# Substitutions in a minibinder against a Blastomonas protein

The target is the Rho termination factor N-terminal domain-containing protein from unclassified Blastomonas.

Target sequence: MPLYTVMTRLLGREPNSEDMPGSVIPMDEDEARELVDLGVLEPAPDDAVATDGSDPIEAALGSLNLKQLKAFAAAAQVDLGSVAKKAEIQQLLALTVDRDDADQVAAFIVMAETAKAS

Starting minibinder sequence: SNLPSKKEAMKIFKGMIRSSAKILRALAKGDPKVAEKNLKEFRRNAKKLGGEIFAKLGDDFEKAIEELKKAN

Predicted starting complex, target first:
Amino acid sequence: MPLYTVMTRLLGREPNSEDMPGSVIPMDEDEARELVDLGVLEPAPDDAVATDGSDPIEAALGSLNLKQLKAFAAAAQVDLGSVAKKAEIQQLLALTVDRDDADQVAAFIVMAETAKAS
Amino acid sequence: SNLPSKKEAMKIFKGMIRSSAKILRALAKGDPKVAEKNLKEFRRNAKKLGGEIFAKLGDDFEKAIEELKKAN
């Protein structure tokens, strides 16, 4: 099933739901065709991952190696204590962000990308 | 030494996440004044935590704001 990036706020495919701009959603090509023509959706990049059922915080942290994770934690003043494993550091960092706030999630991803480029 | 406590450092970092979110939203809306206001708050908190990573992010936000001003 092809993936599409939501470009404008889309009332959801279920009652009382909506898809926010920047989300990547799966949609049948025939169903999506009119929405792509209207500019509501765009075909997602080849490396895109669907946002429903996926964890963008986990994906962003998963892109960092151990050295980068330690640098991110040090910059954020997150106390690692005796934690040395990559997955444990990722879990500690993930606790700093409100997963229910899409704007904070986007900001955390940018912060993780900045740590990766260091 | 005047290092922030673990609890205070977490509060400062969460504040940086919030100000970053407001900068990104302001850039998306084409509002450089709101973005600049929130960049000042971001930089204040980044300074309290120290480190090079978030200073670099502040510079990147500043460049994006300047590009937005040129487009207007």

All structures and binding outcomes described here are computed, and none is measured.

## Leu57 to Pro

Judged against the starting design, the first incumbent, the Leu57 to Pro mutant has a far looser predicted hold on the target. Leu57, in binder helix 3, rests against target Met111 and Thr114, whereas the mutant cannot be placed reliably. Proline removes much of that nonpolar surface and lacks the amide hydrogen needed for helical hydrogen bonding, so both packing and helix probably suffer.

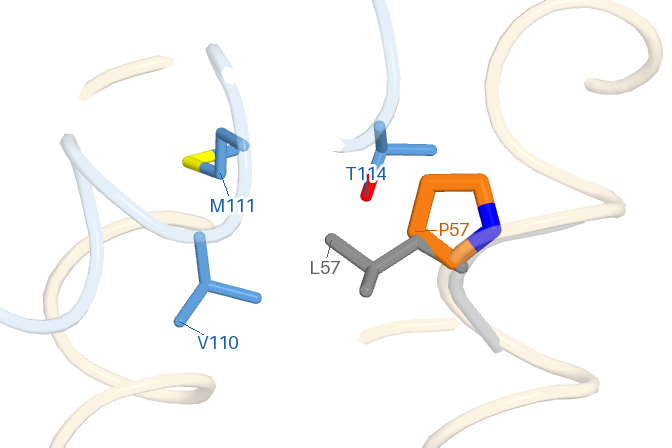
Leu57 to Pro is overlaid on the earlier pose, with the old side chain gray, the new one orange, and target Val110, Met111 and Thr114 blue. The close-ups each come from a single predicted structure, whose polar contacts are dashed; the text counts only contacts that most of the models share.

## Arg18 to Ile

Predicted binding worsens with Arg18 to Ile, and the substitution is dropped. Both side chains, on binder helix 1, only graze target Gln104, so the contacts do not explain the decline.

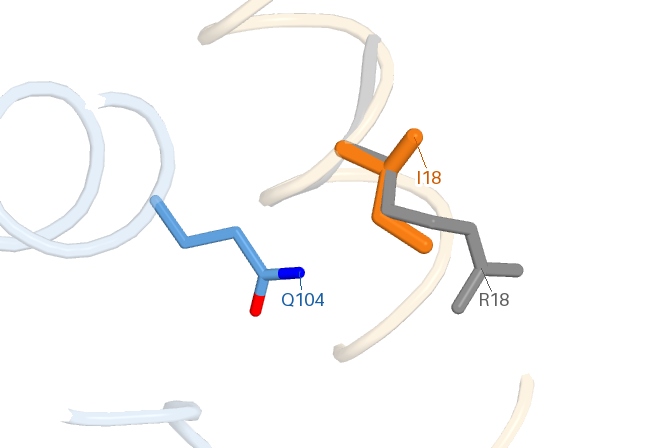
Arg18 to Ile is shown beside target Gln104.

## Ala21 to Ile

With Ala21 to Ile on the binder, computed affinity falls far below the incumbent's. Ala21 in helix 1 lies against target Asp103, and the mutant has no dependable bound arrangement. The helix may approach too closely here to admit a larger, branched side chain.

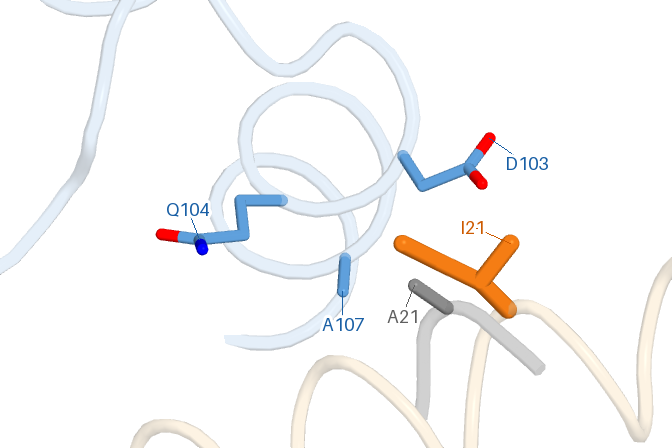
Ala21 to Ile is shown with target Asp103, Gln104 and Ala107.

## Phe13 to Tyr, Ala21 to Phe and Phe54 to Val

For Phe13 to Tyr, Ala21 to Phe and Phe54 to Val together, the predicted outcome is a large loss of affinity. In the incumbent, Phe13 of helix 1 and Phe54 of helix 3 share target Phe72, Ala76 and Met111, with the former also reaching Thr96 and the latter Ala75. The mutant yields no convincing complex. A hydroxyl in this largely nonpolar patch, crowding at binder position 21 or a cavity at position 54 could each contribute, but their effects cannot be separated.

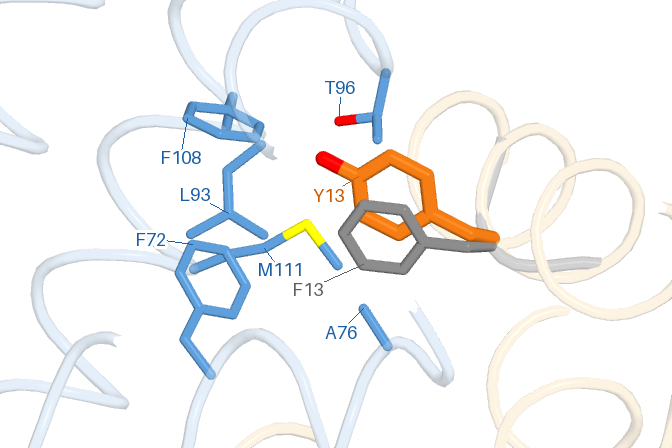
Phe13 to Tyr is overlaid on the earlier pose among target Phe72, Ala76, Leu93, Thr96, Phe108 and Met111.

## Lys14 to Leu

With Lys14 to Leu, the binder is predicted to grip the target far worse. Lys14 in helix 1 leans on target Thr96, while the mutant's placement is uncertain. Lysine can pack with its flexible stem and leave its charge in water, an arrangement that leucine presumably cannot replace.

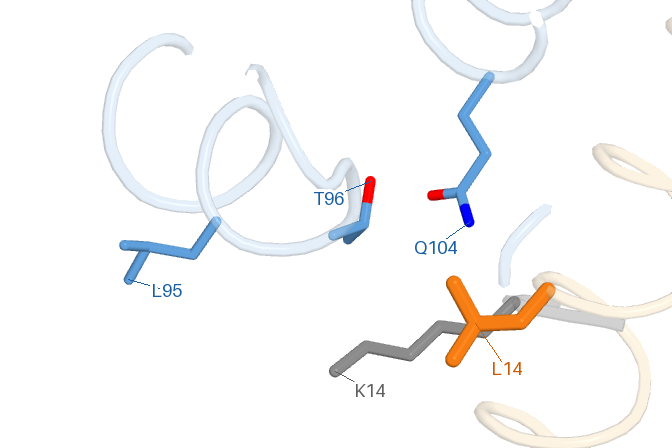
Lys14 to Leu is shown near target Leu95, Thr96 and Gln104.

## Ser20 to Tyr

On changing Ser20 to Tyr, modelled binding goes down sharply, and the starting design remains the incumbent. The serine, in binder helix 1, lightly touches target Ala107 and Met111. With tyrosine no reliable complex emerges, which suggests too little room for a ring.

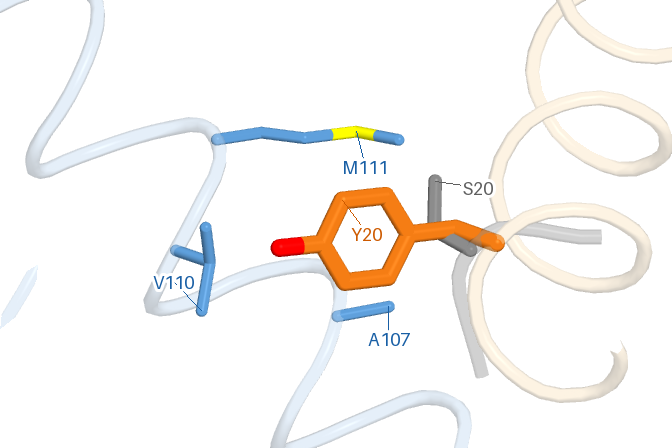
Ser20 to Tyr is shown facing target Ala107, Val110 and Met111.

## Met16 to Leu

Judged against the incumbent, the Met16 to Leu mutant has a firmer predicted hold, and it becomes the new incumbent. Contact between this helix 1 position and target Met111 actually lightens, while binder Pro4 gains packing against target Gln77. Leucine is less flexible than methionine and suits a helix, so it may help settle the binder's fold, although the contacts alone do not establish a cause.

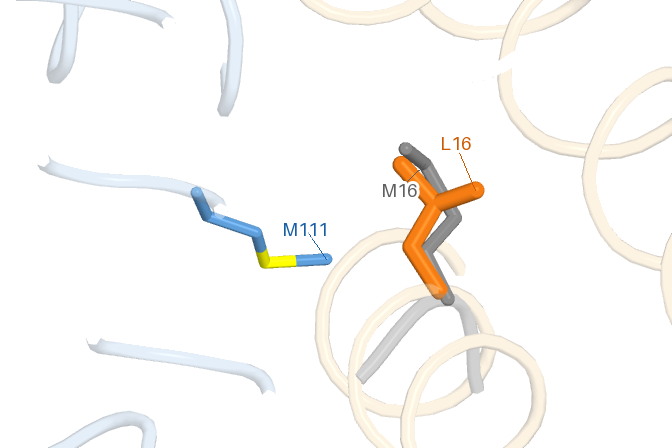
Met16 to Leu is shown beside target Met111.

## Arg25 to Met, Phe42 to His and Phe54 to Thr

The mutant carrying Arg25 to Met, Phe42 to His and Phe54 to Thr has a greatly decreased computed affinity relative to the incumbent. Before the change, Arg25 in binder helix 1 forms a salt bridge with target Asp103, Phe42 in helix 2 brushes target Met111, and Phe54 covers the nonpolar patch. Afterwards, the binding mode is unresolved. Losing the charge and replacing two nonpolar rings with polar groups may all matter, and no single substitution can be blamed.

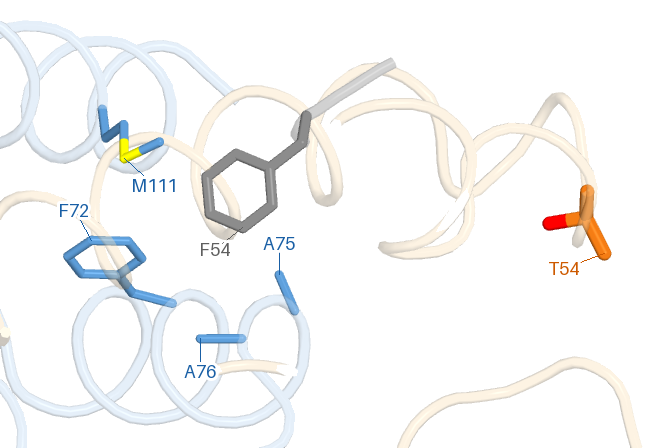
Phe54 to Thr is overlaid on the earlier pose with target Phe72, Ala75, Ala76 and Met111.

## Arg43 to Lys

For Arg43 to Lys, the prediction is essentially no change in affinity, so the incumbent stands. Neither residue at this helix 2 position makes lasting contact with the target, and the positive charge is conserved.

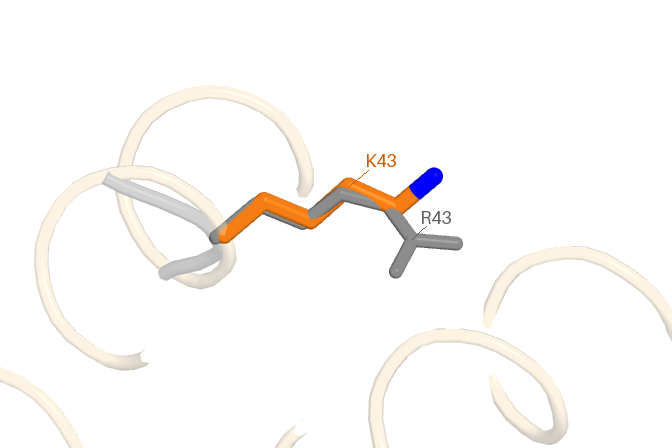
Arg43 to Lys is shown with no target residue close enough to draw.

## Ala71 to Lys

With its own Ala71 changed to Lys, the binder is expected to grip the target about as well as before, and the substitution is not kept. This helix 3 position engages the target in neither form, which probably explains why a long, charged side chain is tolerated.

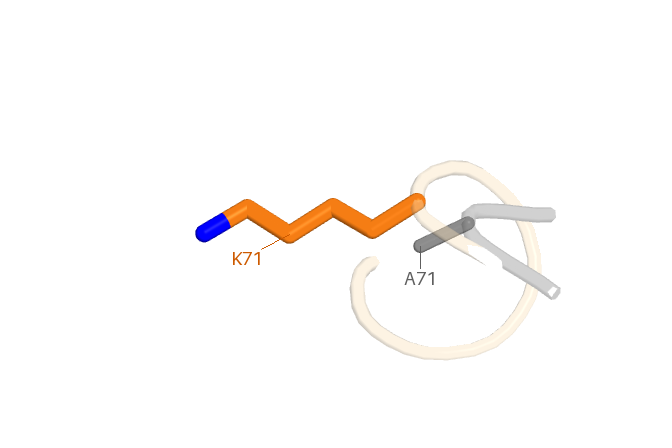
Binder Ala71 to Lys is shown with no target residue in drawing range.

## Phe54 to Leu

On changing Phe54 to Leu alone, predicted binding goes down steeply. The incumbent's ring spans target Phe72, Ala75, Ala76 and Met111, whereas the mutant finds no well-defined position. Leucine is also hydrophobic, so the ring's size or flat shape seems to matter.

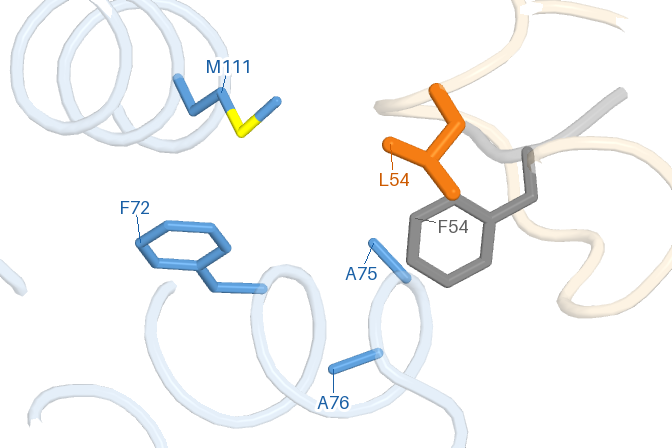
Phe54 to Leu is shown against target Phe72, Ala75, Ala76 and Met111.

## Lys14 to Tyr

Compared with the incumbent, the Lys14 to Tyr mutant has a far looser modelled hold. Lysine's contact with target Thr96 gives way to an uncertain complex, as it does with leucine. Both replacements are uncharged and bulkier near the backbone, suggesting that the site favors lysine's charge, its slenderness or both.

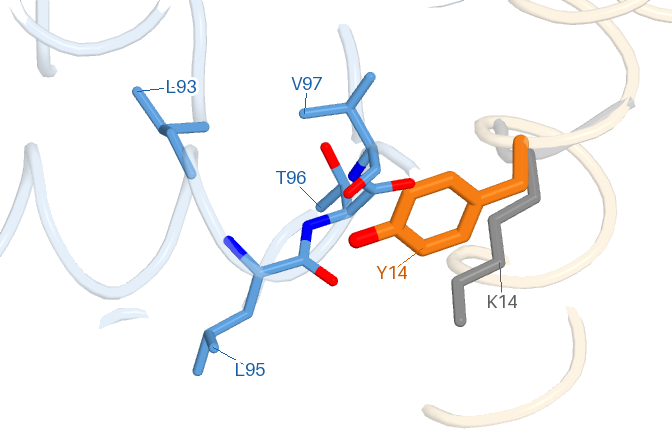
Lys14 to Tyr is overlaid on the earlier pose near target Leu93, Leu95, Thr96 and Val97.

## Phe54 to Ile

Predicted binding worsens greatly with Phe54 to Ile. No trustworthy arrangement replaces the ring's packing around target Phe72 and Met111. Isoleucine is shorter and branches next to the backbone, so it probably cannot reach across the same surface.

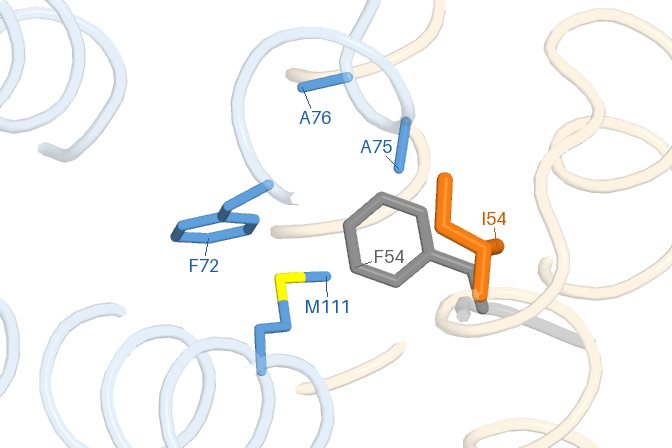
Phe54 to Ile is overlaid on the earlier pose beside target Phe72, Ala75, Ala76 and Met111.

## Phe54 to Met

With Phe54 to Met on the binder, computed affinity is far lower than the incumbent's, and phenylalanine stays. Methionine is long and adaptable, yet this mutant also lacks a credible placement on the target. The losses with leucine, isoleucine and methionine together point to a need for an aromatic ring, perhaps to pair with target Phe72.

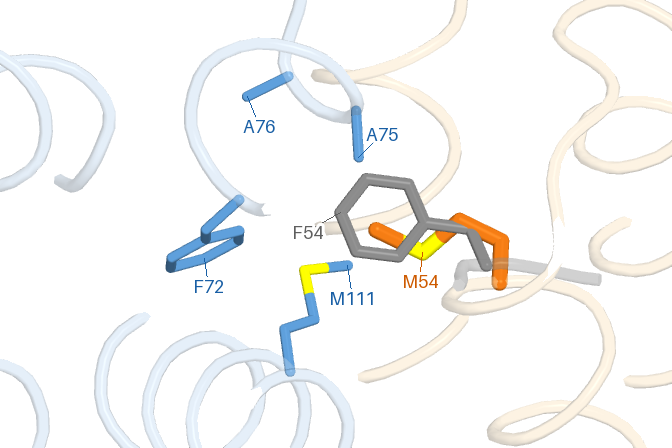
Phe54 to Met is shown with target Phe72, Ala75, Ala76 and Met111.

## Ser20 to Ala

For Ser20 to Ala, the predicted outcome is a gain of affinity, and Ala20 joins Leu16 in the incumbent. Like serine, alanine only skims target Ala107 and Met111. Elsewhere, binder Pro4, Phe54 and Lys56 lose their packing against target Gln77, Ala76 and Thr114, respectively, so added contacts do not account for the gain. Alanine may help by favoring the helix and removing a hydroxyl from nonpolar surroundings while, unlike tyrosine, remaining small.

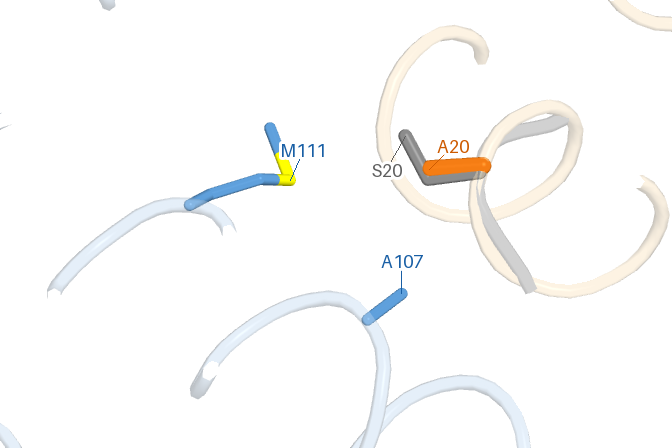
Ser20 to Ala is shown near target Ala107 and Met111, with the old binder overlaid on the new pose.

## Ala28 to Ser, Asp60 to Glu and Asn72 to Gln

With Ala28 to Ser, Asp60 to Glu and Asn72 to Gln, the binder is predicted to grip the target better, and all three are kept. They lie in helix 1, helix 3 and the terminal loop, respectively, and none touches the target consistently before or after. The contacts leave the gain unexplained, and it cannot be assigned to any one substitution.

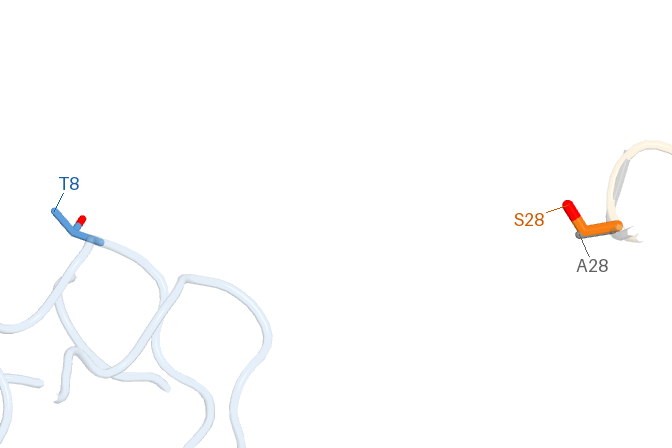
Ala28 to Ser is shown with target Thr8.

## The design with Leu16, Ala20, Ser28, Glu60 and Gln72

This last mutant is the best design overall, with a confidently modelled interface and far better predicted binding than the start.

Final sequence: SNLPSKKEAMKIFKGLIRSAAKILRALSKGDPKVAEKNLKEFRRNAKKLGGEIFAKLGDEFEKAIEELKKAQ

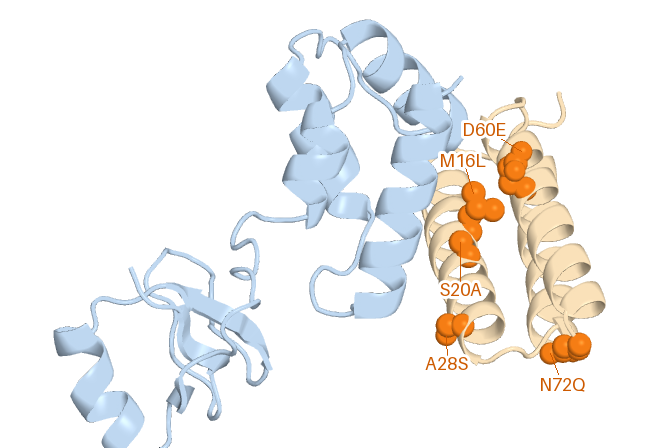
The final complex is shown with the target pale blue, the binder pale orange and the substituted side chains as orange spheres.

Against this target, the predictions favor a nonpolar binder face gathered around target Phe72 and Met111. Binder Phe13, Leu16, Ile17, Phe54 and Leu57 all meet Met111 in the final model, while Leu24, Leu49 and Ile53 extend the packing. Binder Lys6 and Arg25 add salt bridges to target Asp79 and Asp103, respectively, and Leu49 makes a backbone hydrogen bond to target Gln77. Many of these positions are never varied alone, so their roles rest on the modelled structure.

The clearest predicted preferences on the binder are for phenylalanine at position 54, lysine at 14, leucine over methionine at 16, and alanine at 20 and 21. The predictions disfavor aliphatic replacements for Phe54, leucine or tyrosine at 14, bulk at 20 or 21, and proline at 57. They favor preserving the main contacts and making conservative substitutions beside them or away from the interface.